The target is a LysR family transcriptional regulator from Limosilactobacillus, and the sequence used here may cover just one domain of it. The site of interest is mostly helical, with loops and a little strand alongside. The binder is an antibody Fv, made of the variable domains of a heavy chain (HC) and a light chain (LC).

Target sequence: MNIKQLRSFLVVAQEHQITAAAKLLYTTQPPLSYQIKQLEKEVGTNLFTRKPYGLELTNAGKSFYRQ

Starting binder: VH: EVQLVQSGAEVKKPGASVKVSCKASGFDSHIAGIHWVRQRPGQGLEWIGWINALIDREMFDPKFQGKARITVDASISTAYLELSRLRSDDTAVYYCSRTTLRYWGQGTLVTVSS VL: AVVMTQTPLSLPVTLGQPASISCKSSQSLDEKDGETVLNWFQQRPGQSPKRLIYLVSKRDSGVPDRFSGSGSGTDFTLKISRVEAEDLGVYYCWQMHQPPFTFGQGTKLEIK

Backbone model:
């Protein structure tokens, strides 16, 4: 995993919306989604789940955030 | 029971500085990202800027560049808005907000008068 | 900067009747490969703003289904199907398409 994946993860975790996170990172949704997907693949589990009000961390995502 | 609790009202003279705090509690993640929004008396909302202290990134509306500074003290889950060289038209309620403006503090009235 | 223009600025309504608030942007908010970040907020007298709608049309948790959002490009609408007394306040649209992220001027909903 790399710093770009971790930065992507942290902003999405804080903003709960992938398009909003992309704007704050000066990027677009497709590259940001790719970074999140690659991180989840490398960790071996989903770090986010979709809720009615946006994305939320899974239990694995919360544990990963603390590291 | 997510909360953002801001510091109390401030009265300042022109040319002074003010620092408004915003303490976060009940969130699943540590405070790092915060937005600040201004509302002048009888007027609408104005986005000031945003910071994420974990990734060392910030963004401001150009009209607040050099006027406003946002910092975070993660150890006490508190964000700050600092306004410098205050003028009477900086009189406003200042709100902190998280999660793409979903959660809002109660607002802090800053009054600048001679 | 993207200018957000709301109409009307003041909207007197009768309880139980529909209300509609327009928000127009000075440039398209369409995202080539993403969802449009256009949010609606309600501010009741003496209170902090409350997010009602995000991503044009999605209601936040706890927001009554009488509130709906729609639109694309430069034209966006917030509708209230049946106005309740508790809906009194000022409504704002907000864009996160291009920084600086800007609000409309607000629409004051007044109960006759």
């Amino acid at each position: 995993m790399n710093i770009k994946q971790l930065r992507s993860f942290l902003v999405v975790a804080q903003e709960h919306q992938i398009t909003a996170a992309a704007k704050l990172l000066y990027t677009t949704q497709p590259p940001l989604s790719y970074q999140i997907k690659q991180l989840e693949k490398e960790v071996g589990t989903n770090l986010f789940t979709r809720k009615p009000y946006g994305l939320e961390l899974t239990n694995a995502g919360k544990s990963f955030y603390r590291q | 029971e997510v909360q953002l609790v801001q510091s109390g009202a401030e009265v300042k003279k022109p040319g002074a500085s003010v620092k408004v705090s915003c303490k976060a509690s009940g969130f699943d993640s540590h405070i790092a990202g915060i937005h600040w929004v201004r509302q002048r008396p009888g007027q609408g909302l104005e986005w000031i800027g945003w910071i994420n202290a974990l990734i060392d990134r910030e963004m401001f509306d150009p009209k607040f560049q050099g006027k406003a500074r946002i910092t975070v003290d993660a150890s006490i889950s508190t964000a700050y808005l600092e306004l410098s060289r205050l003028r009477s038209d900086d009189t406003a309620v200042y709100y902190c907000s998280r999660t793409t403006l979903r959660y809002w503090g109660q607002g802090t009235l800053v009054t600048v008068s001679s | 900067a993207v200018v957000m223009t709301q109409t009307p600025l003041s909207l007197p309504v009768t309880l139980g009747q529909p209300a509609s608030i327009s928000c127009k942007s000075s440039q398209s908010l369409d995202e080539k490969d993403g969802e449009t970040v256009l949010n609606w907020f309600q501010q009741r007298p003496g209170q902090s703003p409350k997010r009602l709608i995000y991503l044009v049309s999605k209601r936040d948790s706890g927001v009554p289904d009488r509130f709906s959002g729609s639109g694309s490009g430069t034209d966006f609408t917030l509708k209230i199907s049946r106005v309740e007394a508790e809906d009194l306040g000022v409504y704002y649209c907000w864009q996160m398409h291009q920084p600086p992220f800007t609000f409309g001027q607000g629409t004051k909903l007044e109960i006759k």

Residues are numbered sequentially along each chain, not by an antibody scheme. Every complex here is a computed model and every binding outcome a prediction, with nothing measured. Each variant is compared with the parent, meaning the best design so far.

We begin with HC R57->Y in CDR-H2. The starting design has no reliable docking position, so the arginine has no known partners. The edit is predicted to impair binding and is dropped. The variant can't be placed with confidence either, so no contact explains why trading a positive charge for an aromatic ring fares worse.

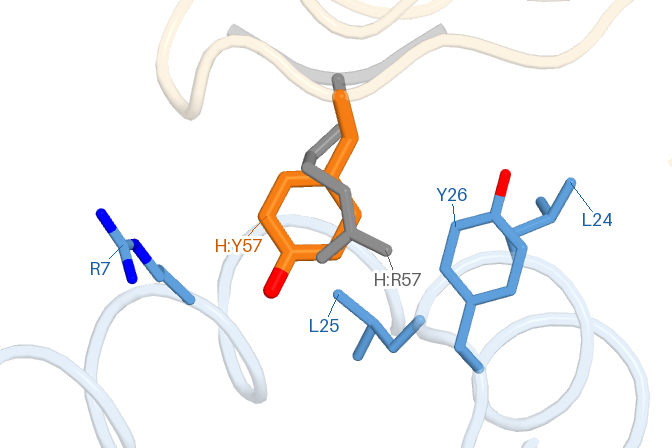
HC R57->Y near target R7, L24, L25 and Y26, with the old side chain in gray, the new one in orange and target residues in blue. Throughout, dashed lines are the polar contacts of just the one model drawn; only those that persist from model to model count as bonds in the text.

LC G34->D puts an acidic side chain in CDR-L1, replacing a glycine with no assignable contacts. The variant scores about level with the parent, and glycine stays. Aspartate adds charge and restricts the backbone, but the placement remains uncertain.

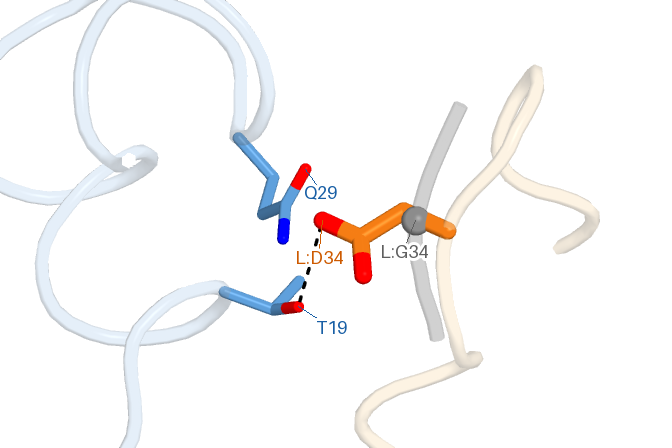
LC G34->D, shown with target T19 and Q29.

The next variant pairs HC N52->Y in CDR-H2 with HC R98->N at the base of CDR-H3. Neither old residue has an established partner. The pair underperforms in silico and is discarded. One edit adds bulk and the other removes a charge, and with the complex still unresolved, we can't blame either individually.

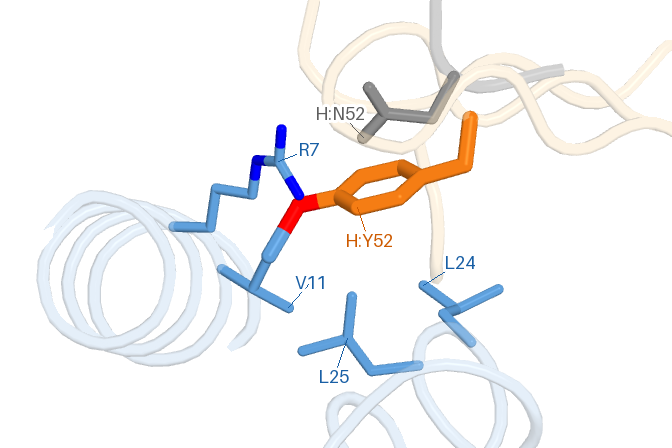
HC N52->Y with target R7, V11, L24 and L25, the old binder overlaid on the new pose.

HC H30->S and LC E35->D shorten a side chain in the first CDR of each chain, at positions whose contacts are unknown. Predicted binding hardly moves, and neither edit is kept. Both positions stay polar, and no dependable binding mode emerges.

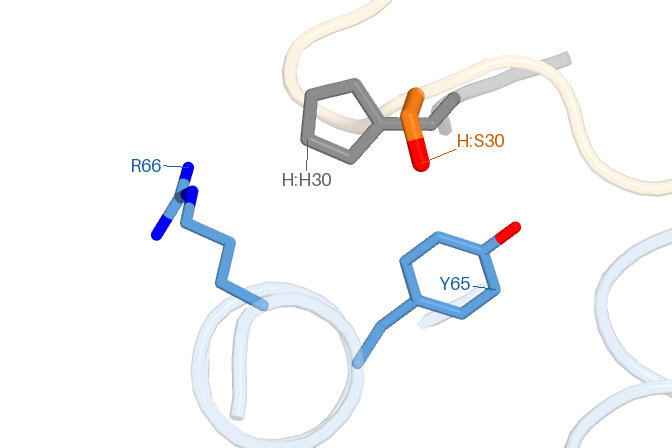
HC H30->S, shown with target Y65 and R66.

HC T100->N and LC M96->S edit the two CDR3 loops, again with no trustworthy contacts to start from. Together they are predicted to diminish binding, so the parent stands. Losing the threonine methyl or the long nonpolar methionine could cost packing, but this variant doesn't dock convincingly enough to tell.

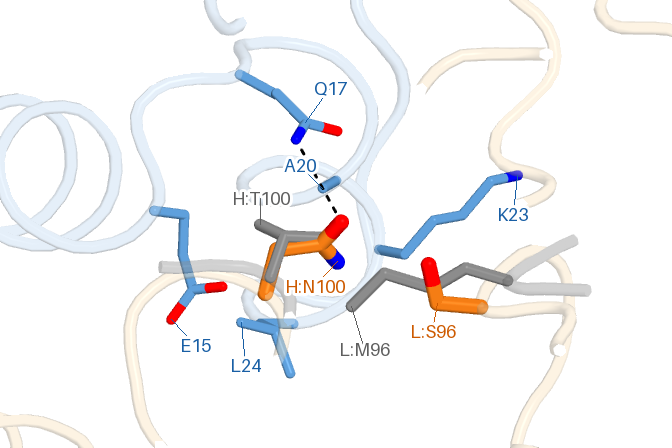
HC T100->N and LC M96->S, with target E15, Q17, A20, K23 and L24.

HC H30->M returns to the CDR-H1 histidine, whose partners are still undefined, with a flexible, nonpolar replacement. The result is roughly a tie in silico, and histidine remains. Like the variant with serine here, this one finds no clear position on the target.

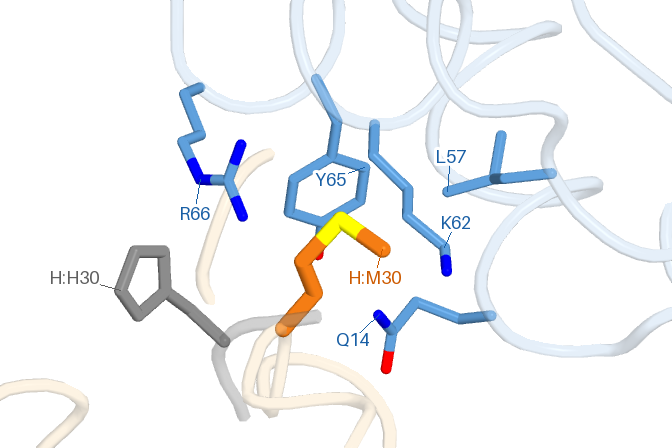
HC H30->M among target Q14, L57, K62, Y65 and R66.

In CDR-L3, LC H97->Q replaces another histidine with no known contacts. The prediction is essentially unchanged, and the edit is set aside. Glutamine can donate and accept hydrogen bonds much as histidine does, and the docking stays ambiguous.

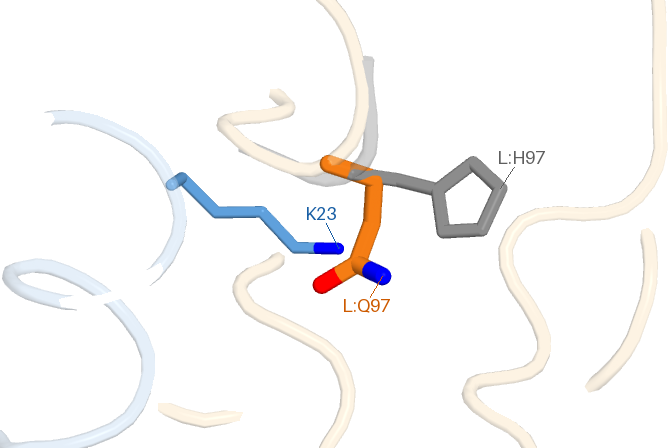
LC H97->Q, shown with target K23.

HC L54->I moves the branch point of a nonpolar CDR-H2 side chain whose neighbors on the target are uncertain. This variant scores about the same as the parent and is not adopted. Size and chemistry are preserved, and the model still can't settle on a complex.

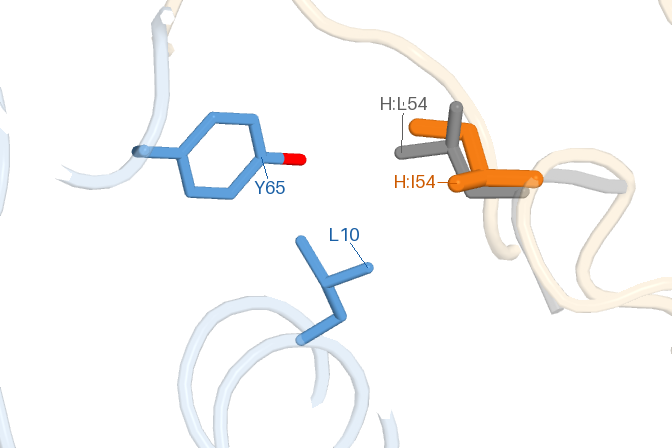
HC L54->I beside target L10 and Y65.

HC L54->Q revisits that leucine, together with LC D33->N in CDR-L1. Neither old residue has a defined contact. The variant outperforms the parent in silico and takes its place, carrying both edits forward.

Now there is an interface to read. HC Q54 forms a hydrogen bond with target Q14, while LC N33 only grazes target Q29 and P30. The glutamine amide offers polar pairing that neither leucine nor isoleucine can, which may help fix the orientation. Removing the LC charge could matter too, and the credit can't be divided.

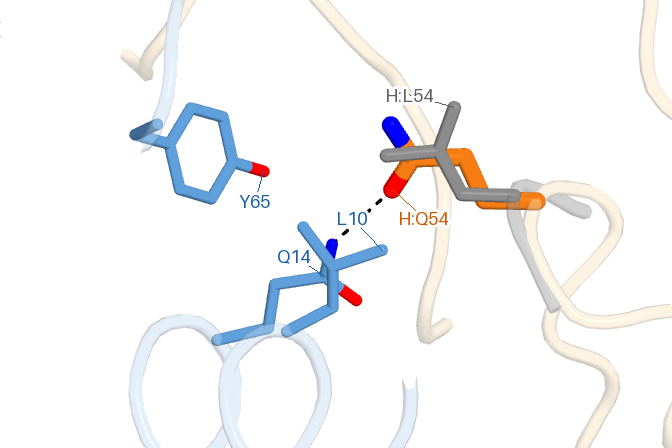
HC L54->Q with target L10, Q14 and Y65.

HC T99->A trims a CDR-H3 residue that rests against target H16. This is predicted to boost binding by a large margin, and the variant becomes the parent.

Alanine still meets target H16, but the surroundings rearrange. Target Q14 gives up its hydrogen bonds with HC N52 and Q54 and gains one with the backbone of HC A32. HC Q54 now packs against target L10, and HC H35 against target L24, while LC E31 loses its contact with target T19. A plausible reading is that the smaller side chain lets the target seat more snugly against CDR-H1, where the backbone offers a less mobile partner than a side chain would.

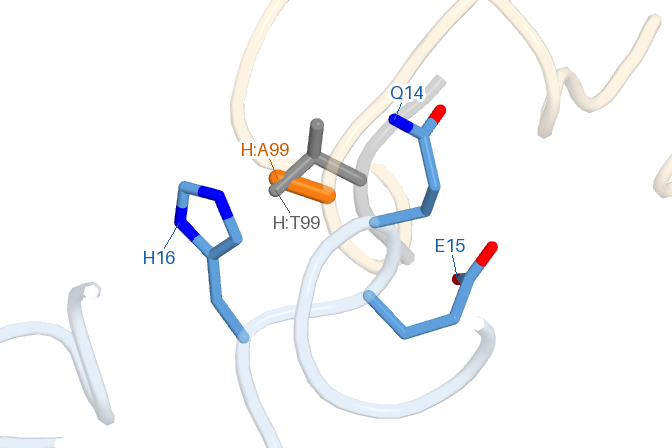
HC T99->A, shown with target Q14, E15 and H16.

Further along CDR-H3, HC R102->Y replaces an arginine that lies against target Y53. The variant scores far below the parent and is rejected.

Tyrosine also packs against target Y53, and HC R57 picks up a contact with target Y26. However, target Q14 loses its backbone hydrogen bonds with HC A32 and G33, along with its packing against HC A32, and returns to HC N52 and Q54. Arginine's flexibility and its positive charge beside an aromatic ring may support a fit that a rigid tyrosine disturbs. Keeping the local contact doesn't guarantee that the rest of the interface holds.

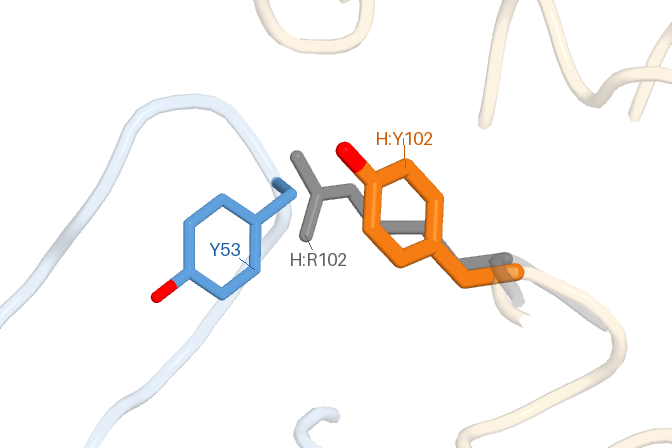
HC R102->Y next to target Y53.

LC V37->S changes a CDR-L1 valine that packs against target T19. The edit is predicted to improve binding, and it is carried into the new parent.

Serine makes no consistent contact with the target, but LC Y54 gains packing against target Q17. Removing the branched side chain may give this stretch of the target room to approach the tyrosine. If so, the valine's contact was worth less than the space it occupied.

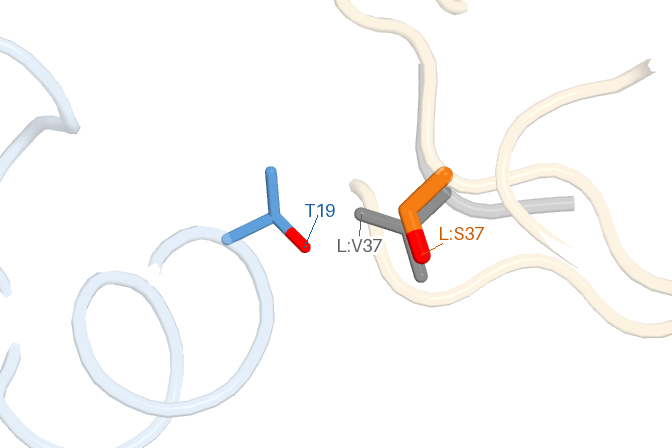
LC V37->S, shown with target T19.

HC A99->T puts threonine back where alanine touches target H16, now with LC S37 present. The variant underperforms heavily in silico, so alanine stays.

Threonine keeps the contact with target H16, but target Q14 again switches to HC N52 and Q54, losing its hydrogen bond and packing with HC A32. HC I55 also comes away from target L10. The same preference has now appeared in both directions, which supports the idea that threonine's extra bulk interferes with the seating of target Q14.

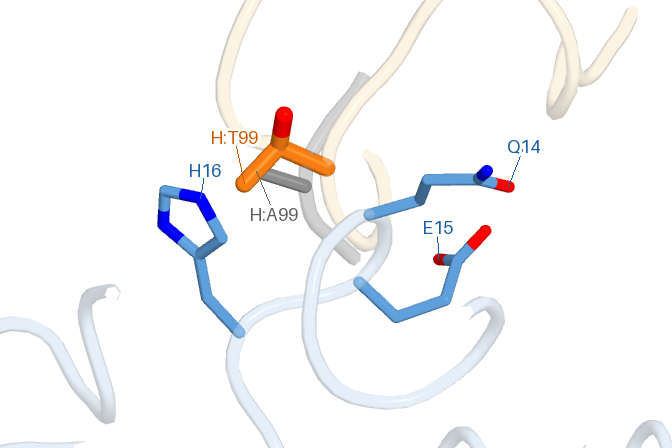
HC A99->T with target Q14, E15 and H16.

HC N52->I alters a CDR-H2 asparagine that only brushes target L10, V11 and Q14. Predicted binding is greatly diminished, and the parent is retained.

The variant can no longer be docked with confidence. Asparagine's faint contacts don't explain so large an effect. It may help shape the loop, or occupy a space unsuited to a branched, nonpolar residue. The earlier variant with tyrosine here also did worse, though it carried a second edit.

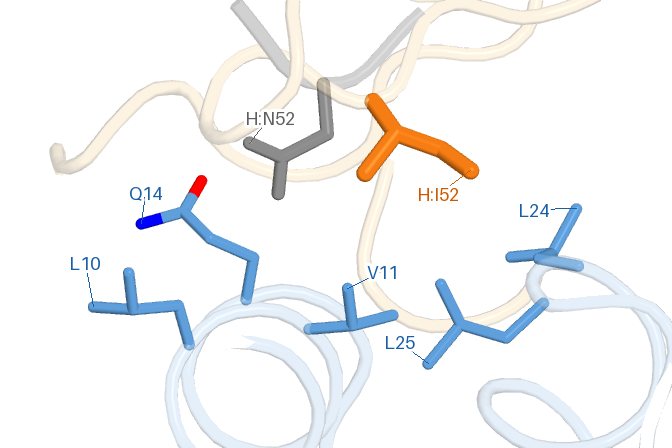
HC N52->I with target L10, V11, Q14, L24 and L25, the variant overlaid on the earlier design's pose.

In CDR-L2, LC L55->M replaces a leucine that sits against target T19. This variant scores below the parent and is not kept. Methionine touches the same residue, so the contacts offer no explanation. Leucine's more compact, less flexible shape may simply fit better.

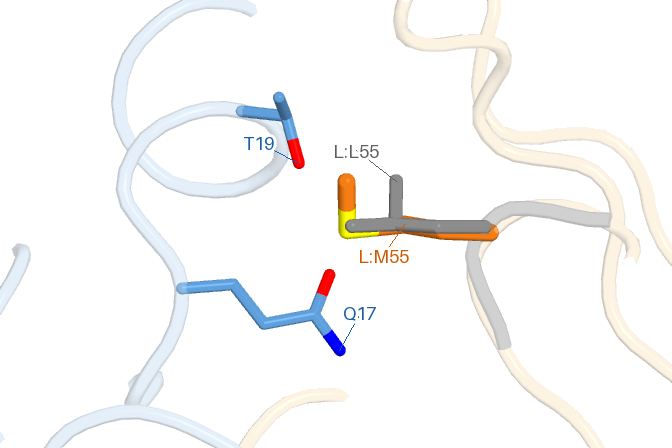
LC L55->M beside target Q17 and T19.

The best design overall is the one produced by LC V37->S, which also carries HC L54->Q, HC T99->A and LC D33->N. It scores far above the starting design, and its modeled interface is moderately confident.

Final binder: VH: EVQLVQSGAEVKKPGASVKVSCKASGFDSHIAGIHWVRQRPGQGLEWIGWINAQIDREMFDPKFQGKARITVDASISTAYLELSRLRSDDTAVYYCSRATLRYWGQGTLVTVSS VL: AVVMTQTPLSLPVTLGQPASISCKSSQSLDEKNGETSLNWFQQRPGQSPKRLIYLVSKRDSGVPDRFSGSGSGTDFTLKISRVEAEDLGVYYCWQMHQPPFTFGQGTKLEIK

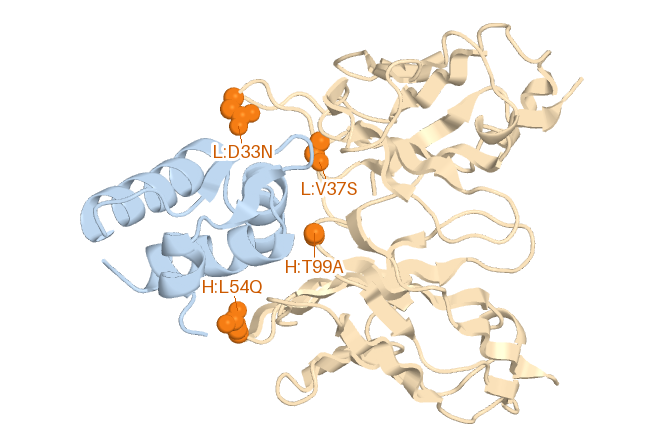
The final complex, with the target in pale blue, the binder in pale orange and side chains that differ from the start as orange spheres.

So what does this target want? The predictions favor a binder built around target Q14 and E15. Target Q14 hydrogen bonds with the backbone of HC H30, A32 and G33 and with HC R98, while target E15 pairs with HC H35, W50 and T100. Nonpolar surfaces flank this polar center: HC I55 covers target L10 and V11, and HC W50 and M59 join LC M96 and F101 around target L24. At the edges, LC Y54 packs against target Q17, P52 and Y53, and acidic HC D28 and LC E31 form salt bridges with target K62 and K23. Most of these roles are read from the model and have not been isolated by an edit.

Among the edited positions, the predictions favor small side chains at HC 99 and LC 37, arginine at HC 102, asparagine at HC 52 and leucine at LC 55. Glutamine at HC 54, which ends up packing against target L10 and hydrogen bonding with target Y65, is supported only in combination with LC N33. They argue most strongly against threonine at HC 99, tyrosine at HC 102 and isoleucine at HC 52. The first two keep their local contacts while target Q14 loses backbone hydrogen bonding with CDR-H1, so that is the interaction to check after any edit.